# Antibody Fv variants against a Bacillota PH domain-containing protein

Target, a PH domain-containing protein from Bacillota: MNEKIELLKKIRISADKNYISDLRNNIVFTYVQVNKILFFSIDDYSLDEWNNAIKYINQKDLSFNTKKEAKKYLYILMFIKARLNDL

Starting Fv, with heavy (HC) and light (LC) chains each numbered sequentially: VH: QVQLVESGGGVVRPGRSLRLSCAASGFTFSNNGMNWVRQAPGKGLEWVAYIRYDGSQKYYRDSVKGRFTISRDDSKNTLYLQMNSLRTEDTAVYYCARGKPYLEDISSGPDRIDVWGLGTTVTVSS VL: DIVMTQSPLSLSVTPGEPASISCRSSQSLPTNNKGLFVDWYLQKPGHSPQLLIYLFIFLDSGVPDRFSGSGSGTEYTLKISRVEAEDVGVYYCMQQTEFPYTFGQGTKLEIK

Predicted structure:
Amino acid sequence: MNEKIELLKKIRISADKNYISDLRNNIVFTYVQVNKILFFSIDDYSLDEWNNAIKYINQKDLSFNTKKEAKKYLYILMFIKARLNDL
Amino acid sequence: QVQLVESGGGVVRPGRSLRLSCAASGFTFSNNGMNWVRQAPGKGLEWVAYIRYDGSQKYYRDSVKGRFTISRDDSKNTLYLQMNSLRTEDTAVYYCARGKPYLEDISSGPDRIDVWGLGTTVTVSS
Amino acid sequence: DIVMTQSPLSLSVTPGEPASISCRSSQSLPTNNKGLFVDWYLQKPGHSPQLLIYLFIFLDSGVPDRFSGSGSGTEYTLKISRVEAEDVGVYYCMQQTEFPYTFGQGTKLEIK
Repeated sequence: MNEKIELLKKIRISADKNYISDLRNNIVFTYVQVNKILFFSIDDYSLDEWNNAIKYINQKDLSFNTKKEAKKYLYILMFIKARLNDL
Repeated sequence: QVQLVESGGGVVRPGRSLRLSCAASGFTFSNNGMNWVRQAPGKGLEWVAYIRYDGSQKYYRDSVKGRFTISRDDSKNTLYLQMNSLRTEDTAVYYCARGKPYLEDISSGPDRIDVWGLGTTVTVSS
Repeated sequence: DIVMTQSPLSLSVTPGEPASISCRSSQSLPTNNKGLFVDWYLQKPGHSPQLLIYLFIFLDSGVPDRFSGSGSGTEYTLKISRVEAEDVGVYYCMQQTEFPYTFGQGTKLEIK
């Protein structure tokens, strides 16, 4: 099984987007959509999967040493993206 | 290691001016937005002013707008607050406060106040 | 301006017992899709304020995990699961969603 994109699929579904690539575009996210990430179980996905999701969305070579740090970064990143799209 | 040290407070009469300084050390000052926050005796915290990390934007609370000027000199790692036409209601401890980006790799994004100085006291009385 | 209203304004707690402080905004903090930038500060007696919680939920480095934050819309809450003597001081919420930044009035926490 290739689990490397399962977190990206969950994020896409939670954000009500048709394509994983929509997570990169200037598409507006609502506060409700971003906050669903807070309720993701960190143990449902590997550390590599958390880091791969962040690298995909942020388009930067940035990695975290724990799932907790990765989830926090992802949430804050999506929160900022939602706000910047409203500027 | 991160340190903010305010100076320039004092006792002055209404209508006079003071200039507050804040010496920053232990971090790259030019990467951070900076704030002034004040606290009147026995009262709560009140945000006063903000300056963006590159100095391009400045914001003030309405009650000080036109009287106070926030500025920065990155070559000296120093934040300033020029306070003109002082009033008795400006009496407070003034804190210098660092803005830290919520994500370290996005310096232009929003930030949080994460480090506070010890404060300098301004007393405006007749 | 967004007004942040804290309750209670004073709280007396027996050591080891929980405490809860709420902060209500005068408008929904994502009403214009700007996001939620609500932070919590503690000012211990005789000290400068210190950051406890940022973005309403994340603990600052070195803050014990007996502190937690939550919130949505106009209502934000700081909780202490078991109050200790070092927790005494005044707690402030702050919004940084839009200028001017505004603090709540403060909640004084005392040991009973």

All structures and binding outcomes here were computed, not measured.

1. LC N32R replaced a CDR-L1 asparagine that had no consistent target contact. Predicted binding was equivalent to that of the starting design, which remained the running best. The arginine only grazed target Y31, so its extra length probably found little use.

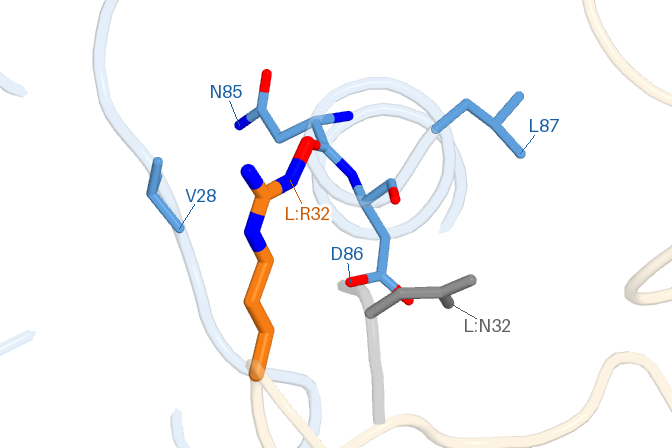
LC N32R, with the old binder overlaid on the new pose, showing the old side chain in gray, the new in orange, and target V28, N85, D86 and L87 in blue. Only one of the repeated predictions is pictured each time, with dashes for its possible hydrogen bonds; the text goes by what most predictions agree on, which may be fewer bonds.

2. HC I106Y + LC L36Q changed residues that lightly touched the target, the first at K60 and L77, the second at F79. Modelled binding moved neither up nor down. The tyrosine hydrogen-bonded to target N58 and packed against L77 and I80, while the glutamine bonded to target N35. The pose shifted, and lost contacts with target Y73 and R83 may have offset these gains.

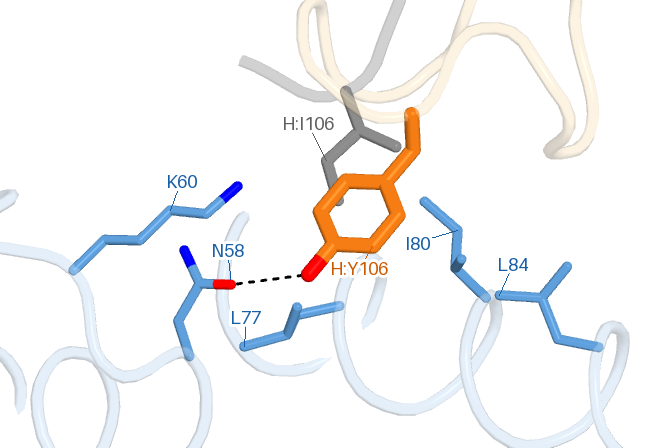
HC I106Y with target N58, K60, L77, I80 and L84.

3. LC F58Y added a hydroxyl to a CDR-L2 ring lying against target K72, Y75 and I76. It made for an essentially unchanged binder in the prediction. Tyrosine kept the same contacts, suggesting that the ring mattered and the hydroxyl added little.

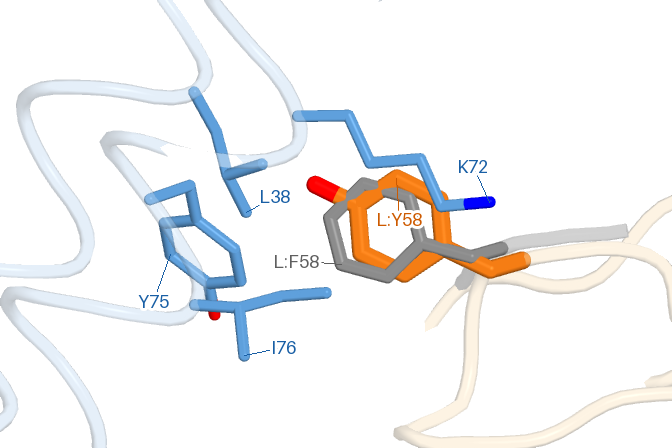
LC F58Y with target L38, K72, Y75 and I76.

4. LC F58V exchanged the same ring on target K72, Y75 and I76 for a small, branched side chain. This design was predicted to bind more loosely than the running best. Its pose was too uncertain to interpret, but valine was plausibly too short to cover that helical surface.

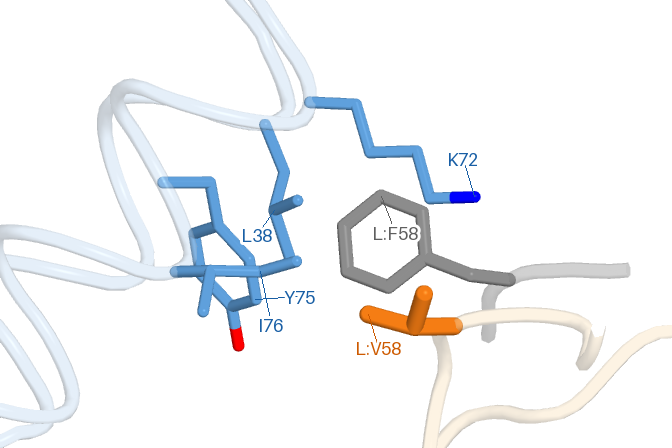
LC F58V with target L38, K72, Y75 and I76.

5. LC T97V altered a CDR-L3 residue whose backbone hydrogen-bonded to target R83. The computed verdict was an equivalent binder. The bond persisted, as expected for one that did not involve the threonine hydroxyl.

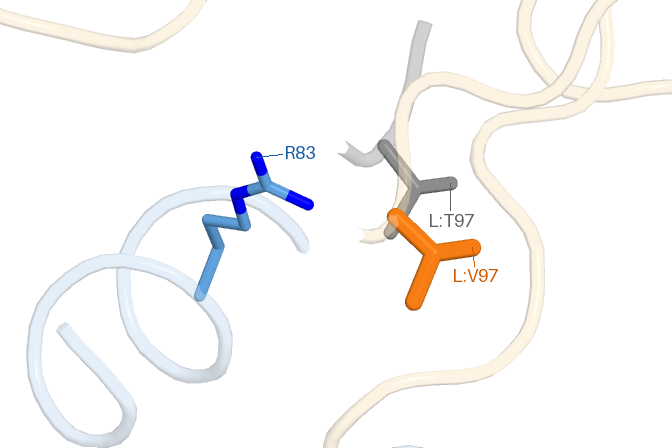
LC T97V with target R83.

6. LC F37E put an acid in place of a CDR-L1 ring resting on target F79 and R83. The mutation was predicted to stabilize binding, and the design became the running best. Glutamate kept both contacts and formed a salt bridge with R83, while HC Y102 gained packing against target F79. Either the charge or a more flexible side chain could have helped.

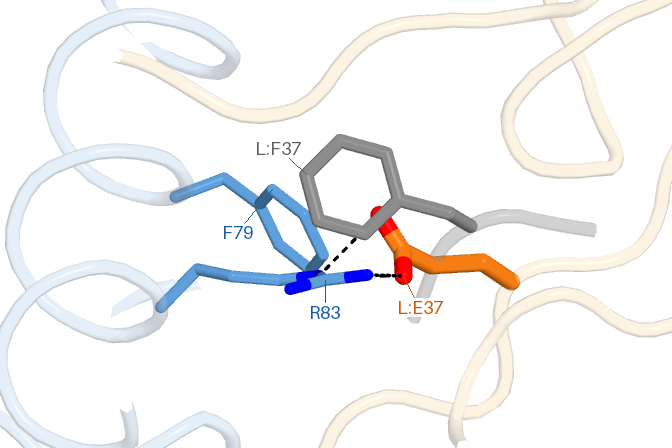
LC F37E with target F79 and R83.

7. LC E37M removed the charge from the residue that now touched target F79 and paired with R83. Against the running best, predicted binding was equivalent, and glutamate was retained. Methionine packed against both residues without a salt bridge, and HC Y102 lost its contact with target F79. The earlier gain therefore may have owed more to a long, flexible side chain than to charge.

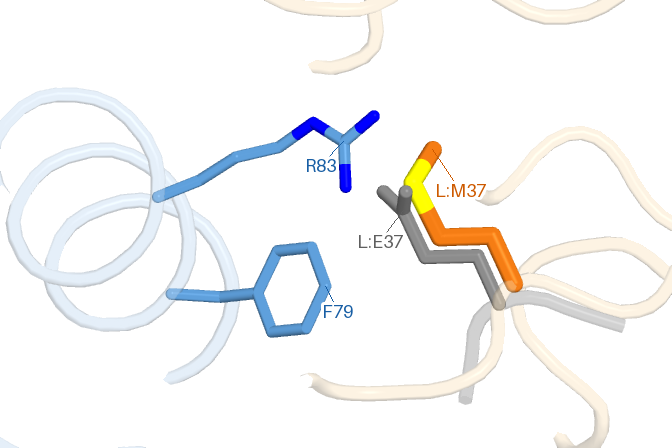
LC E37M with target F79 and R83.

8. HC Y102F + HC L103D changed neighbors in CDR-H3. The tyrosine had contacted target I76 and F79, and the leucine target Y73, I76, L77 and I80. Per the model, binding moved downward. Phenylalanine kept the tyrosine's contacts and added target I80, whereas aspartate traded the leucine's packing for a salt bridge with target K60. HC D105 also lost its hydrogen bonds to target K60 and Y73. Uncovering the hydrophobic patch was the likelier cause, although neither mutation was tested alone.

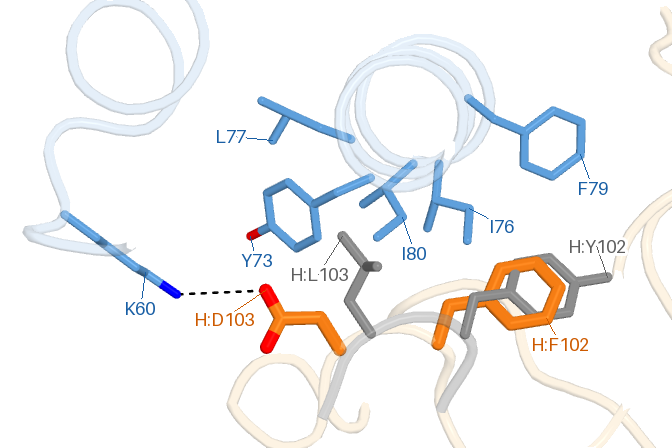
HC Y102F + HC L103D with target K60, Y73, I76, L77, F79 and I80.

9. LC N32L + LC L55F replaced an asparagine that by now shared a backbone hydrogen bond with target Y31 and touched V32, and a leucine against target Y75 and F79. The pair made for a worse predicted binder. LC L32 only brushed target Y31, and although LC F55 added target I76, nearby packing on target F79 and R83 was lost. The missing backbone bond, crowding by the ring, or both could have been responsible.

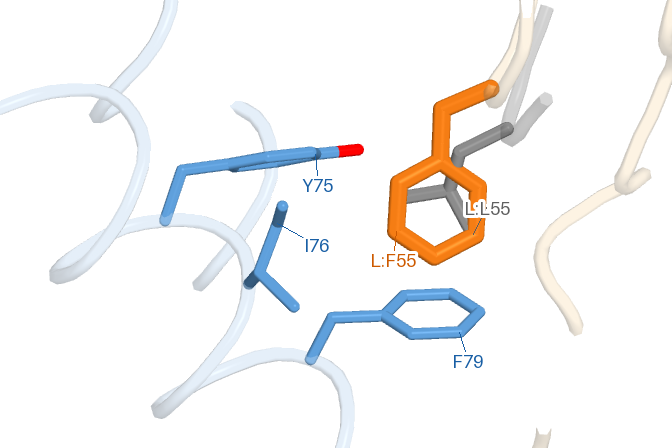
LC L55F with target Y75, I76 and F79.

10. LC T31L changed a CDR-L1 threonine in marginal contact with target Y31. The design was predicted to bind about as tightly as the running best. Leucine found no lasting partner, so its added hydrophobic surface apparently went unused.

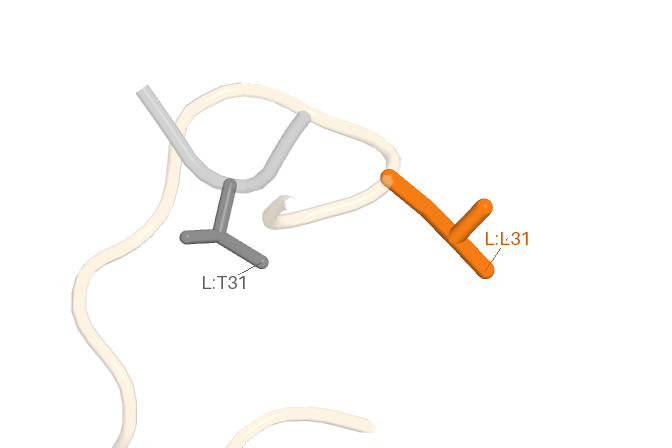
LC T31L, with the old binder overlaid on the new pose and no target residue near enough to draw.

11. LC P30L replaced a CDR-L1 proline that had touched target Y31 at the start but had no stable contact in the running best. The computed verdict was an improved binder, and the mutation was carried forward with LC F37E. Leucine packed against target Y31, V32 and N35, and other binder residues gained contacts with target T30, L38 and F79. Its longer nonpolar reach probably helped outweigh the loss of HC D105's hydrogen bonds and of LC E37's packing on target R83.

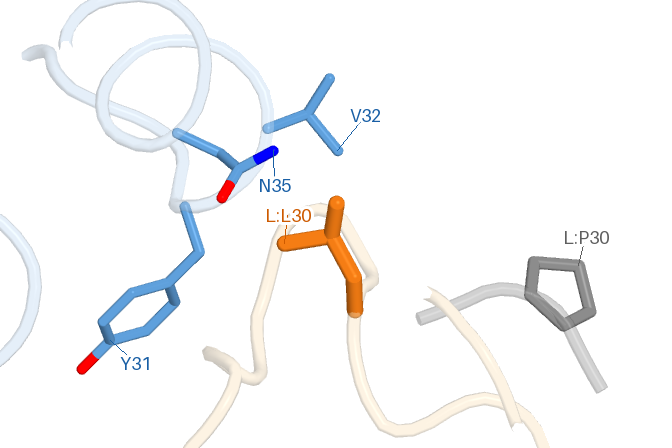
LC P30L, with the old binder overlaid on the new pose, beside target Y31, V32 and N35.

12. LC N32D introduced a charge where asparagine lay against target T30 and bonded backbone to backbone with Y31. The change was computed to be neutral for binding, leaving the running best in place. Aspartate kept both contacts, presumably because its shape is so similar.

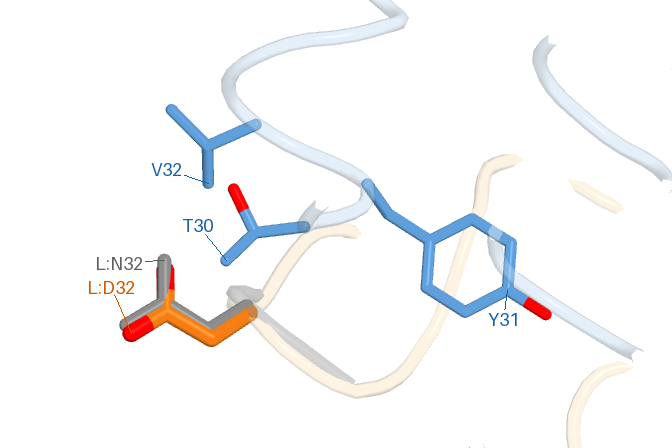
LC N32D with target T30, Y31 and V32.

13. LC N32D + LC L36N combined that mutation beside target T30 and Y31 with replacement of a leucine that skimmed target N35 and F79. Predicted binding was stronger, and both mutations entered the running best. LC D32 kept the same contacts, LC N36 hydrogen-bonded to target N35, and LC L55 gained packing against target Y75. Since LC N32D alone was neutral, the gain likely came from the small polar group at LC 36, by itself or together with the aspartate.

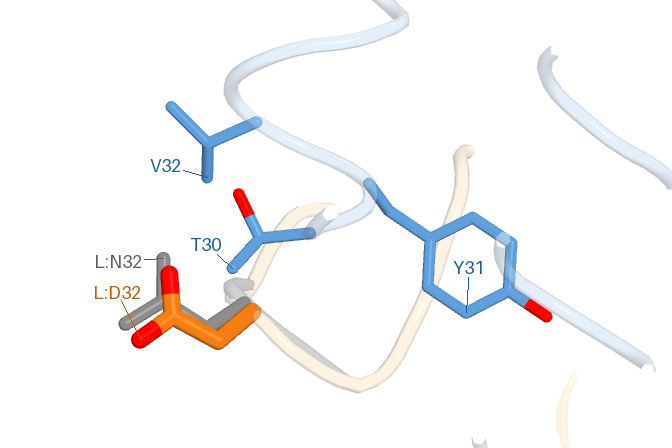
LC N32D in the paired design, with target T30, Y31 and V32.

14. LC E37S + LC F58S shortened the glutamate on target F79 and R83 and the phenylalanine on target K72, Y75 and I76. Modelled binding fell relative to the running best. Both serines scarcely reached the target, and a new backbone bond from LC L59 to target K72 evidently did not compensate. Lost packing was the probable cause, consistent with LC F58V, though each mutation's share was unresolved.

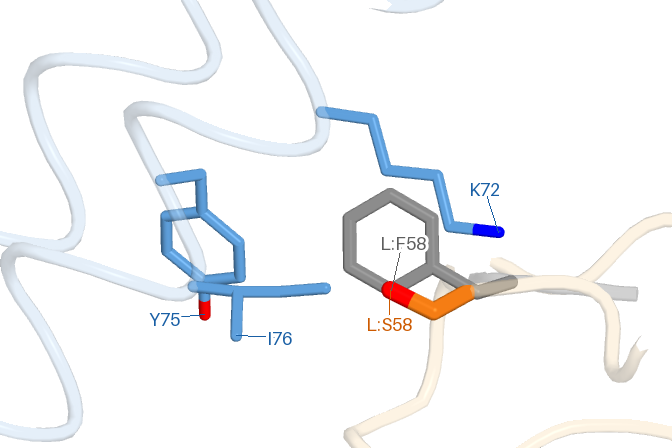
LC F58S with target K72, Y75 and I76.

15. LC D32T replaced the aspartate that contacted target T30 and the Y31 backbone. It made for a worse binder in the model. Threonine preserved those contacts, so they did not explain the result. Elsewhere, LC N36 lost its bond to target N35 and LC I57 its contact with target L38, hinting at an indirect effect on loop shape.

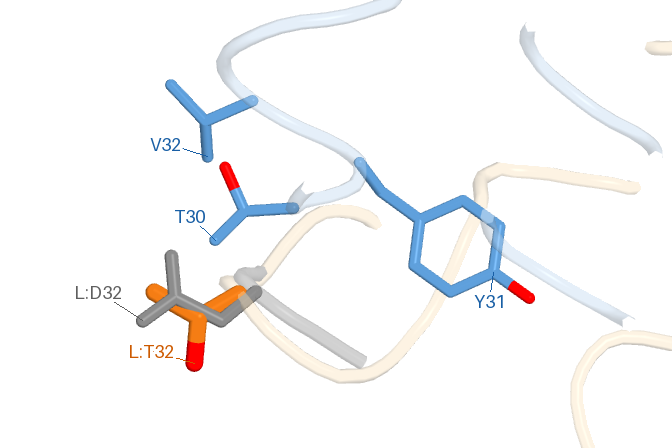
LC D32T with target T30, Y31 and V32.

16. HC P110M replaced a CDR-H3 proline seated against target F79, I80 and R83. The design was predicted to bind with unchanged tightness, and proline was retained. Methionine covered the same residues. HC D105 regained hydrogen bonds to target K60 and Y73, but other binder residues lost contacts with target N35, Y75 and I80, possibly an even trade.

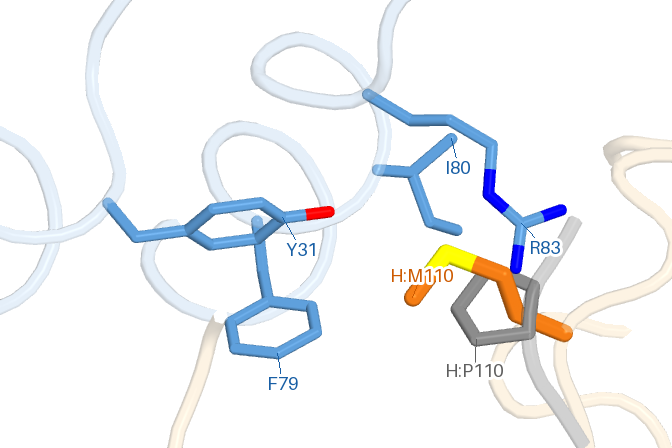
HC P110M with target Y31, F79, I80 and R83.

The best design overall was design 13, carrying LC P30L + LC N32D + LC L36N + LC F37E. It was predicted to bind far better than the start, with a confidently modelled interface.

Final sequence: VH: QVQLVESGGGVVRPGRSLRLSCAASGFTFSNNGMNWVRQAPGKGLEWVAYIRYDGSQKYYRDSVKGRFTISRDDSKNTLYLQMNSLRTEDTAVYYCARGKPYLEDISSGPDRIDVWGLGTTVTVSS VL: DIVMTQSPLSLSVTPGEPASISCRSSQSLLTDNKGNEVDWYLQKPGHSPQLLIYLFIFLDSGVPDRFSGSGSGTEYTLKISRVEAEDVGVYYCMQQTEFPYTFGQGTKLEIK

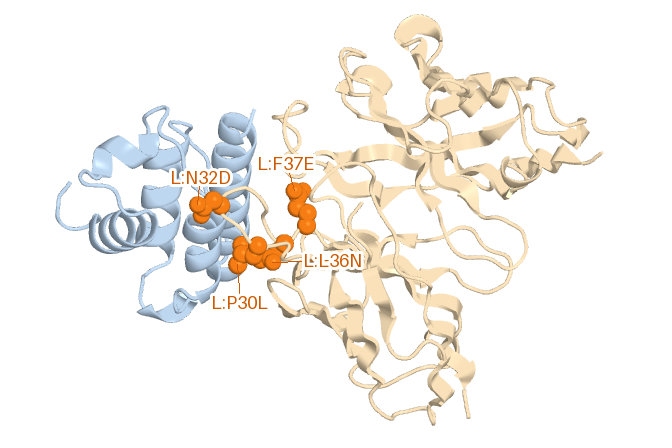
The final complex, with the target in pale blue, the binder in pale orange and side chains that differ from the start as orange spheres.

The predictions favored a binder that covered the target's helical face from K72 to R83 with substantial side chains. That meant an aromatic ring at LC 58, phenylalanine or tyrosine, and a long, flexible residue at LC 37, glutamate or methionine. HC Y102, HC L103, HC P110 and LC L55 supplied further hydrophobic packing. The HC D105 salt bridge to target K60 and the LC Y54 hydrogen bond to target K72 were present but never tested directly.

Around target T30 to N35, the predictions favored leucine at LC 30 for packing and asparagine at LC 36 for hydrogen bonding, accompanied by aspartate at LC 32. They disfavored valine at LC 58 and threonine at LC 32. On the less direct evidence of paired mutations, they also argued against an acid at HC 103, serines at LC 37 and 58, and leucine at LC 32 with a ring at LC 55.